# Shaping a minibinder against the HigA antitoxin from Dyella

The binder covers a mostly helical face of its target, the HigA family addiction module antitoxin from Dyella. Aromatic and aliphatic side chains make up much of this surface, with charged and polar groups among them.

Target sequence: MCLTQLDPRLDVDPDTPLRRPGDVLLHDYMLPRDLSAAQLGRRTGVRASHLKGITLGTRRITPEIALRLACALEPTAFYWMALQWRFDLEKTQQQLTSRRASPKRASE

Starting binder, 67 residues: GPSEEAREFVASMLMREFGLTPSQVRLLFRNMPGDVAPFLRELLRHDKGFSEEEKRLIREFIRELEQ

Modelled complex:
Amino acid sequence: MCLTQLDPRLDVDPDTPLRRPGDVLLHDYMLPRDLSAAQLGRRTGVRASHLKGITLGTRRITPEIALRLACALEPTAFYWMALQWRFDLEKTQQQLTSRRASPKRASE
Amino acid sequence: GPSEEAREFVASMLMREFGLTPSQVRLLFRNMPGDVAPFLRELLRHDKGFSEEEKRLIREFIRELEQ
């Protein structure tokens, strides 16, 4: 599978909500390859329970995990980190635009 | 300042390559410099067309993030 620098899965229009990074990992990479969390964990050195947390949305992909995923899957660490950062930043931006609910975050 | 050019270059690159808005890039640099610097180092390692000036700017910004 050829790695692309402008992966179309990262090029999402503003009207479409970004997918959770764990949903991308599970549905686009693990399931099509018939990889369980245990099997991926053995290939990456990441604990199976940690990978499950990522797919369930209770844990984030950190730079270290992104590097380990890149060792077992074709996308680079940059791809995995971009998925997580874009999702987190979009969520933060949505909260800031949901009216002037709380100015405490703006006192930086 | 001396790092302003470096910051603008990296910000432009992230906006273009990952579809981030200017506000998102500012939040990323402010709140997650410990994630951004390792990412930029990996970007340099996989360099496929940065000029020497562009690489210098990326390295300069990495130094600022780590301070």

At the outset, the binder's helix 3 lies across target Arg60, Pro63, Leu67, Phe78, Met81 and Trp85. Helix 2 meets target Trp85, Leu89 and Gln93, while helix 1 reaches target Ala82 and Arg86.

All structures and outcomes here come from computation, with no laboratory measurement behind them. Each candidate is built on the best design so far, the incumbent, and its changes carry forward only if it ranks higher.

## Asp35→Val

Q: Binder Asp35, in helix 3, forms a salt bridge with target Arg60, hydrogen-bonds to Trp85, and rests against both Trp85 and Pro63. What does valine do here?

A: The candidate ranks lower, and no reliable binding pose emerges. A valine side chain can form neither polar bond, which probably explains the loss.

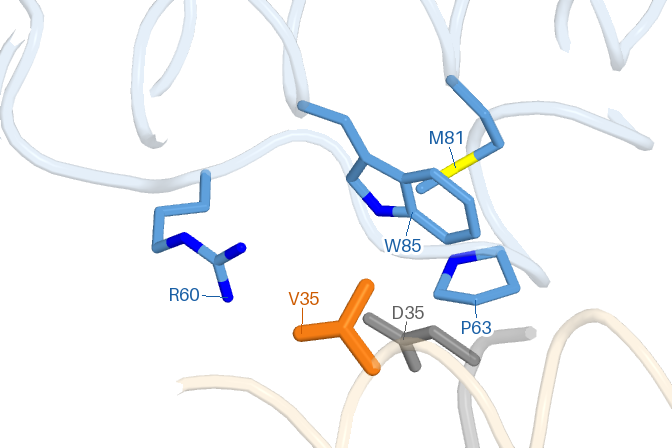
Asp35→Val near target Arg60, Pro63 and Trp85, with the old side chain gray, the new one orange and target residues blue. The close-ups each come from a single predicted structure, whose polar contacts are dashed; a bond that most other predictions lack is treated as absent in the text.

## Leu28→Val and Leu43→Tyr

Q: Binder Leu28 in helix 2 touches target Trp85 and Leu89, and binder Leu43 in helix 3 touches target Phe78. What if the first shrinks and the second turns aromatic?

A: The predicted effect is negative, and the binder's placement becomes uncertain. Either change could spoil the fit against the target's rings.

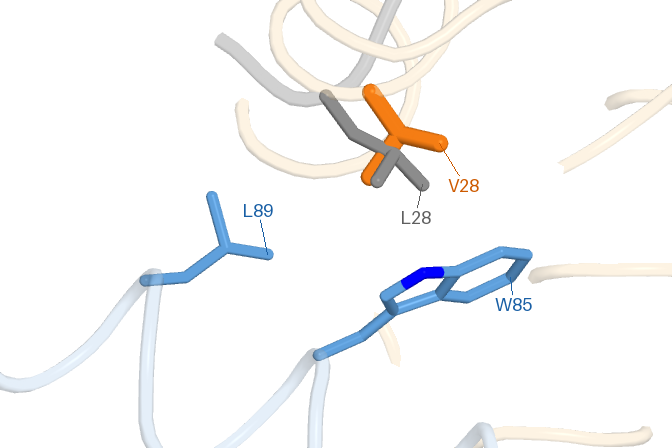
Leu28→Val beside target Trp85 and Leu89.

## Glu42→Arg

Q: In helix 3, binder Glu42 lies against target Leu67 and Phe78. How does a charge reversal fare?

A: It ranks about level, so the incumbent stays. The arginine keeps target Leu67 and forms a salt bridge with Glu64 but leaves Phe78, while binder Glu17 reaches target Leu3. These gains and losses may cancel.

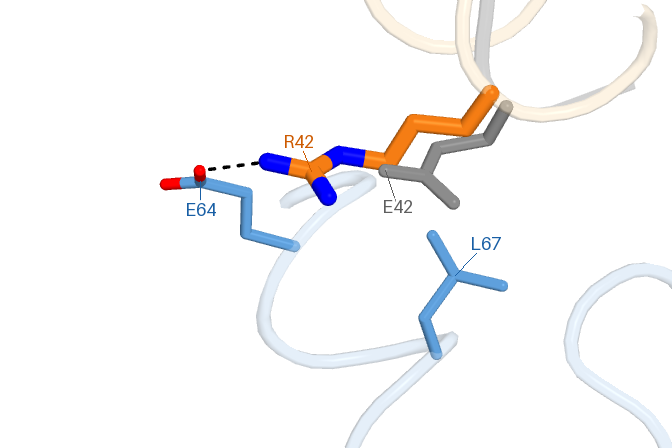
Glu42→Arg with target Glu64 and Leu67, the old binder laid onto the new pose.

## Gln24→Glu and Leu27→Thr

Q: In helix 2, binder Gln24 contacts target Leu89 and Gln93, and binder Leu27 grazes the same area. What comes of making this stretch more polar?

A: The result is a poorer predicted binder with no dependable pose. Added charge or lost hydrophobic surface near target Leu89 could be responsible.

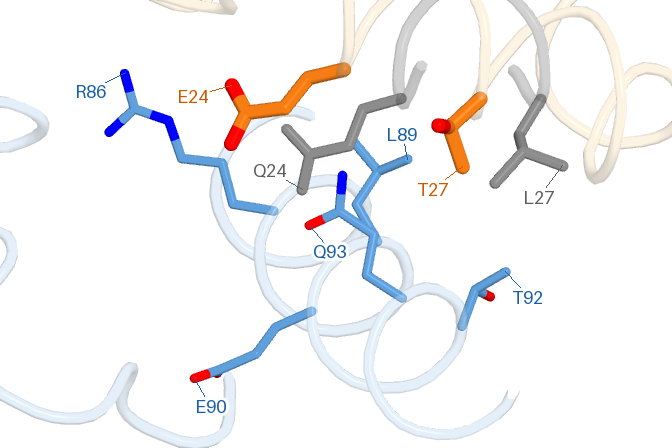
Gln24→Glu and Leu27→Thr near target Leu89, Glu90 and Gln93.

## Glu17→Lys

Q: Binder Glu17, in helix 1, only brushes target Leu6. How does lysine compare?

A: It scores above the incumbent and is kept. The lysine settles against target Thr4 and Phe78, so its long hydrocarbon stem may matter more than its charge.

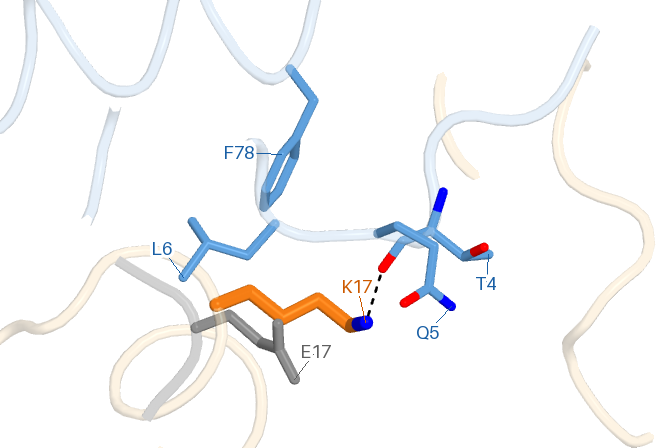
Glu17→Lys among target Thr4, Leu6 and Phe78.

## Gln24→Arg, Leu28→Arg, Phe39→Trp and Asp47→Met

Q: Binder Gln24 hydrogen-bonds to target Gln93, and binder Leu28 covers target Trp85 and Leu89. Binder Phe39, in helix 3, spans target Ala77, Phe78, Met81 and Trp85, while the binder's loop residue Asp47 has no lasting contact. What follows when all four change?

A: The candidate ranks far lower and cannot be placed with confidence. A charge at 28 or a larger ring at 39 could disrupt hydrophobic packing, though neither is tested alone.

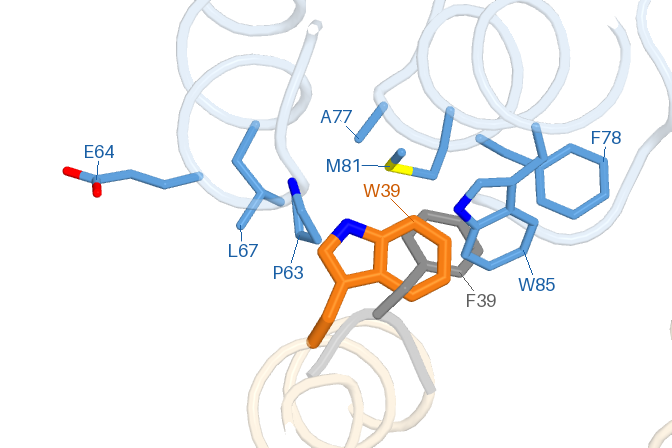
Phe39→Trp laid onto the earlier pose, near target Phe78, Met81 and Trp85.

## Leu14→Phe and Glu42→Leu

Q: Binder Leu14, in helix 1, makes no consistent contact, and binder Glu42 touches target Leu67. What do a ring and a leucine do in their places?

A: Together they are expected to enhance affinity, and both carry forward. The phenylalanine reaches target Trp85, which binder Val36 releases, and the leucine meets target Pro63 and Leu67. Extra nonpolar contact is the likely benefit, but the credit cannot be divided.

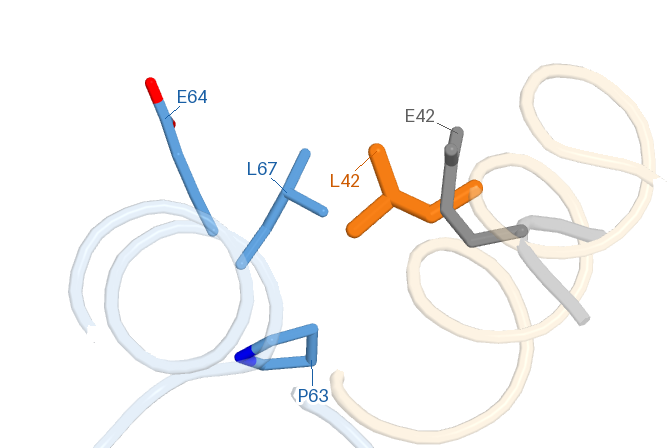
Glu42→Leu beside target Pro63, Glu64 and Leu67.

## Leu28→Met

Q: Binder Leu28 still sits on target Trp85 and Leu89. What happens with methionine, also hydrophobic but unbranched?

A: It scores below the incumbent. Both contacts survive, but the pose shifts and binder Phe18 loses its backbone hydrogen bond to target Arg86. New contacts, including a salt bridge from binder Lys17 to target Asp11, apparently do not compensate. Leucine's shape may help seat the binder.

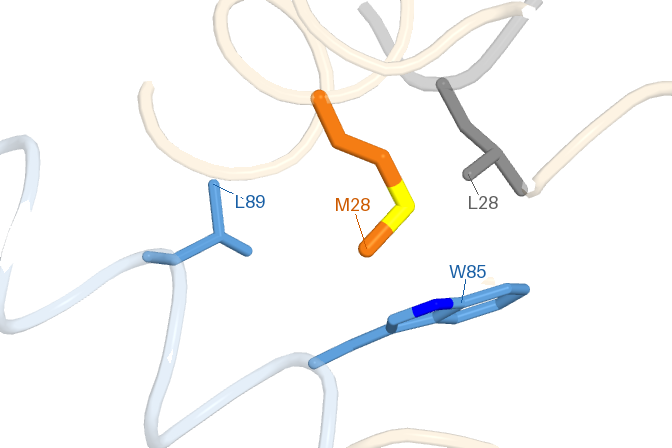
Leu28→Met against target Trp85 and Leu89.

## Pro38→Glu

Q: Binder Pro38, in helix 3, has no regular partner on the target. What is the effect of glutamate?

A: The predicted effect is positive, making this the incumbent. The glutamate leans on target Pro63, while binder Met32 gains target Leu89 and binder Val36 regains target Trp85. Proline can distort a helix, so removing it may let this one settle.

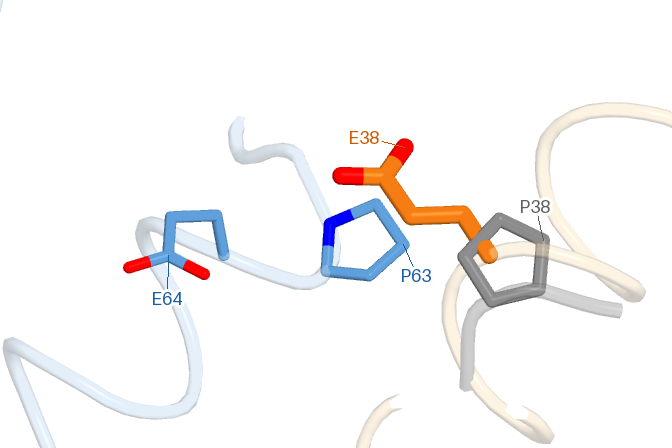
Pro38→Glu next to target Pro63 and Glu64.

## Arg16→His, Phe18→Gly, Leu28→Trp and Val36→Ile

Q: In helix 1, binder Arg16 skims target Leu6, and binder Phe18 contacts target Phe78, Met81, Ala82 and Trp85 while its backbone bonds to Arg86. Binder Leu28 and Val36, the latter in helix 3, both touch target Trp85. How does this redistribution of bulk rank?

A: It ranks far lower. The pose moves, the histidine and glycine make only glancing contact, and the isoleucine loses the target. The tryptophan retains target Trp85 and Leu89, but its size may displace the binder. No single cause is isolated.

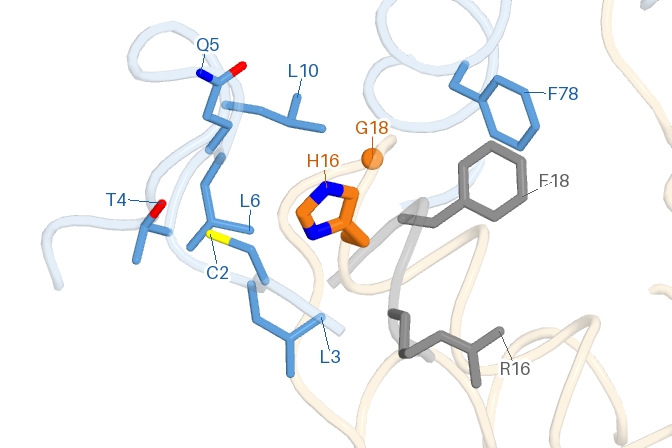
Phe18→Gly and Arg16→His near target Thr4, Leu6, Leu10 and Phe78.

## Leu42→Phe

Q: Binder Leu42 now rests on target Pro63. What does an aromatic ring do at this spot?

A: It is expected to reduce affinity sharply. The ring touches target Leu67 instead of Pro63, and binder Leu27 loses target Gln93. Since flexible arginine is tolerated here in an earlier candidate, rigid bulk may be the problem.

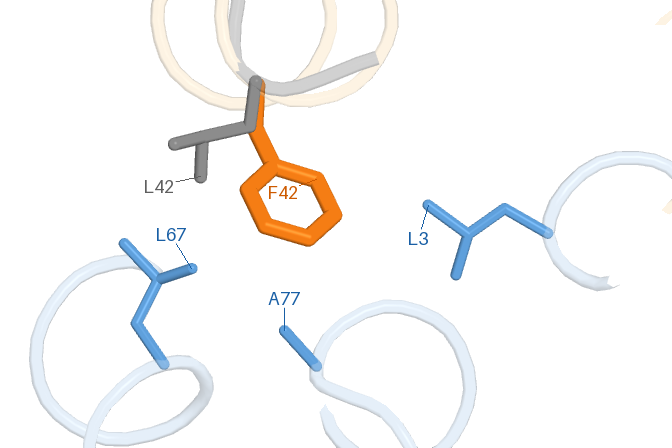
Leu42→Phe with target Leu3, Leu67 and Ala77, the old binder laid onto the new pose.

## Leu28→Ala and Phe39→Tyr

Q: Binder Leu28 meets target Trp85 and Leu89, and binder Phe39 nestles among target Pro63, Phe78, Met81 and Trp85. What if one is trimmed and the other gains a hydroxyl?

A: This is a much poorer predicted binder. Alanine keeps both neighbors, but tyrosine retains only target Phe78 and Met81. Both changes plausibly thin the packing around target Trp85.

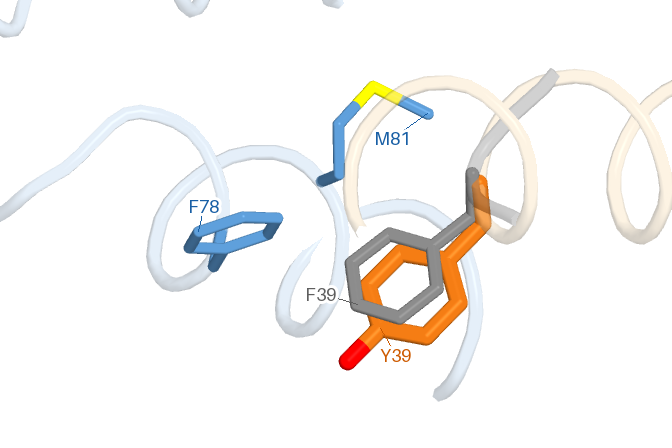
Phe39→Tyr with target Phe78 and Met81, the old binder laid onto the new pose.

## Lys17→Val

Q: Binder Lys17 lies against target Phe78. How does a short, uncharged side chain compare?

A: The prediction is essentially unchanged, and lysine stays. Valine touches target Phe78 and Leu3, and binder Phe50 also reaches that leucine. A positive charge therefore seems unnecessary here.

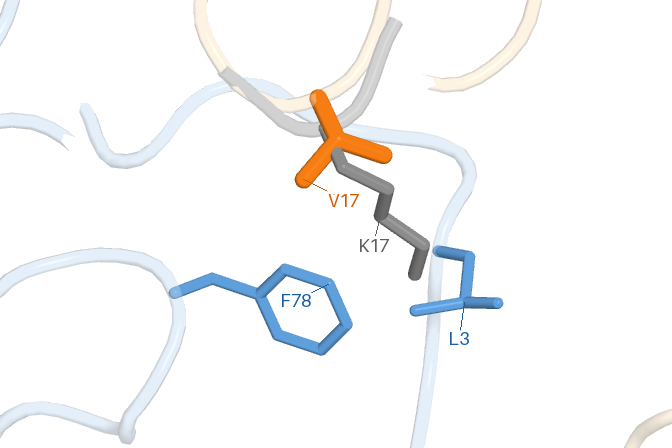
Lys17→Val beside target Leu3 and Phe78.

## Phe14→Val, Leu27→Ala, Leu28→Pro and Phe39→Tyr

Q: Binder Phe14, Leu28 and Phe39 all contact target Trp85, while binder Leu27 touches target Leu89 and Gln93. Where does this combination land?

A: It scores far below the incumbent and yields no trustworthy pose. Three partners of target Trp85 change at once, and proline may distort helix 2, so several causes are plausible.

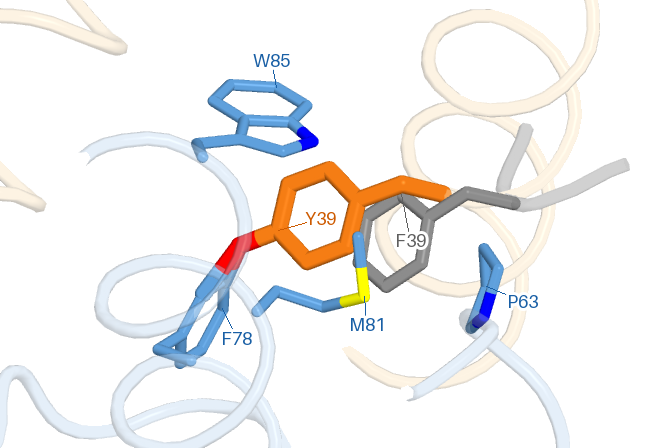
Phe39→Tyr among target Pro63, Phe78, Met81 and Trp85.

## Gln24→Phe

Q: Binder Gln24 now makes only faint contact with target Leu89 and Gln93. What comes of placing phenylalanine there?

A: The predicted effect is strongly negative. The ring reaches target Arg86 and Leu89, but the binder's Leu20 and Leu27 lose target Leu89 and Gln93, respectively. It seems to crowd out its own neighbors.

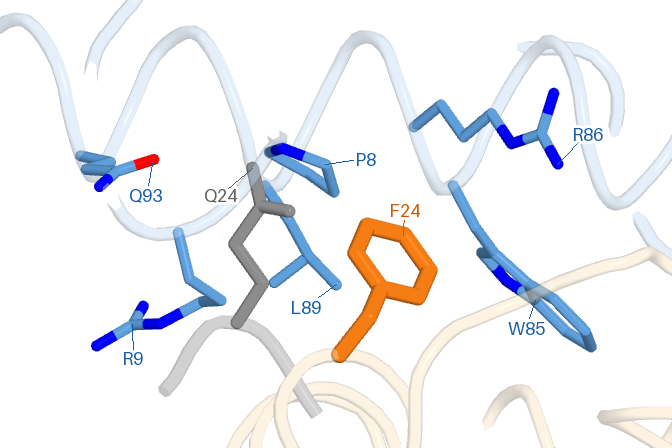
Gln24→Phe near target Arg86, Leu89 and Gln93.

## Lys17→Glu, Phe18→Gly, Met32→Tyr and Asp35→Glu

Q: Binder Lys17 touches target Phe78, and binder Phe18 covers that ring plus target Met81, Ala82 and Trp85. The binder's loop residue Met32 meets target Asp88 and Leu89, and binder Asp35 bonds to target Arg60 and Trp85. What do these changes do together?

A: The candidate ranks higher, and all four are kept. Binder Glu17 and Tyr32 hold their predecessors' partners, Glu35 preserves both polar bonds, and Gly18 retains the backbone bond to target Arg86.

Binder Met13 and Phe14 now reach target Phe78, and binder Leu20 gains target Ala82, although it and binder Leu28 release target Leu89. Neighbors may be filling the space the ring vacates, but no one change can claim the gain.

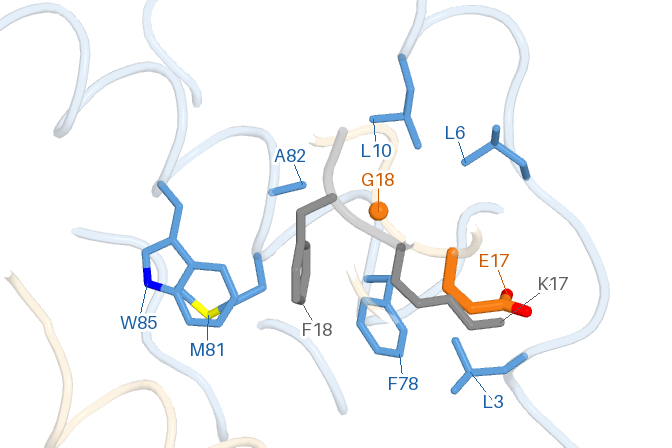
Phe18→Gly and Lys17→Glu near target Phe78, Met81, Ala82 and Trp85.

## Phe14→Trp

Q: Binder Phe14 now bridges target Phe78 and Trp85. How does a larger ring fare?

A: A large drop in affinity is predicted. Tryptophan keeps both partners and adds target Ala82, yet the pose shifts. The extra bulk may push the binder out of a better arrangement.

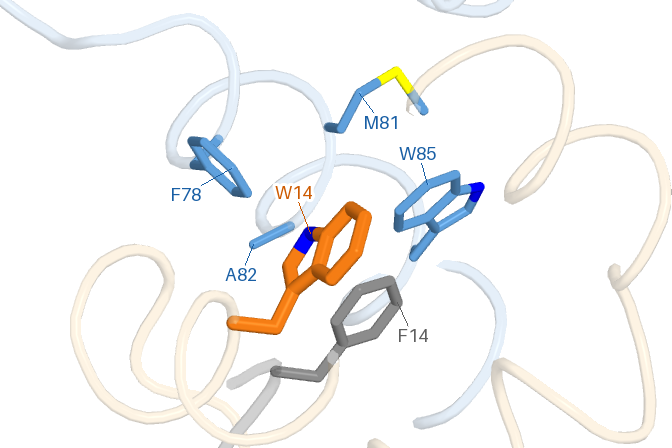
Phe14→Trp against target Phe78, Ala82 and Trp85.

## Met13→Val, Phe39→Thr, Leu43→Met and Lys48→Leu

Q: Binder Met13 in helix 1 shares target Phe78 with binder Phe39 and Leu43, while the binder's loop residue Lys48 grazes target Leu3. What results from replacing all four?

A: The candidate ranks far below the incumbent. Binder Met43 keeps target Phe78, but the valine moves to target Leu3, the threonine holds only target Met81 and Trp85, and the leucine finds no stable partner. Uncovering target Phe78 is a likely cost, though the changes are not separated.

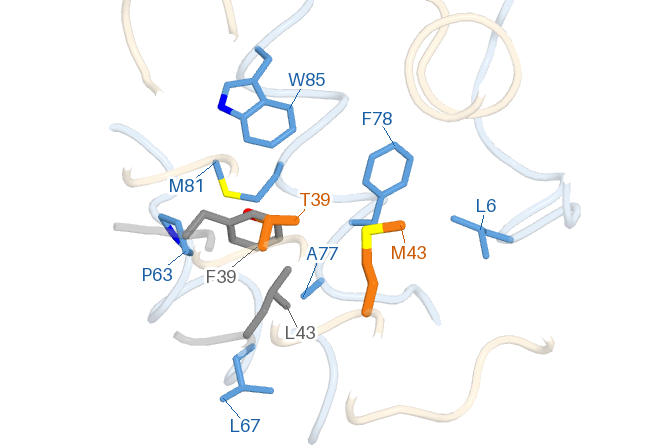
Phe39→Thr and Leu43→Met near target Phe78, Met81 and Trp85.

## What this target wants

The best design is the incumbent carrying Leu14→Phe, Phe18→Gly, Met32→Tyr, Asp35→Glu, Pro38→Glu and Glu42→Leu, with position 17 back at its original glutamate. It ranks far above the start, and its interface is predicted with confidence.

Final sequence: GPSEEAREFVASMFMREGGLTPSQVRLLFRNYPGEVAEFLRLLLRHDKGFSEEEKRLIREFIRELEQ

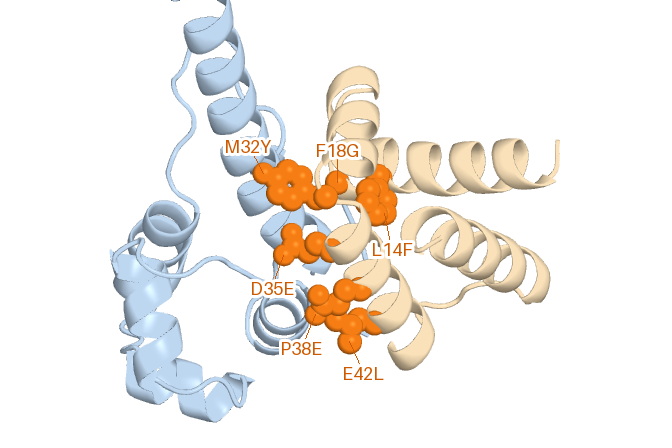
The final complex, with the target pale blue, the binder pale orange and side chains that differ from the start as orange spheres.

The predictions favor closely fitted hydrophobic cover over target Phe78, Met81 and Trp85, supplied by phenylalanines at binder positions 14 and 39 and leucines at 28 and 43. Every candidate that replaces binder Leu28, Phe39 or Leu43 ranks lower, although only Leu28 is changed alone. Leucine at 42 suits target Pro63 and Leu67.

Around this core, they favor an acidic side chain at binder position 35 for target Arg60 and Trp85, a backbone hydrogen bond from 18 to target Arg86, and glutamate over proline at 38. Position 17 is more permissive.

They disfavor valine at 35 and oversized rings, namely tryptophan at 14 and phenylalanine at 24 or 42. On this surface, a new contact appears useful only when the surrounding side chains can still fit.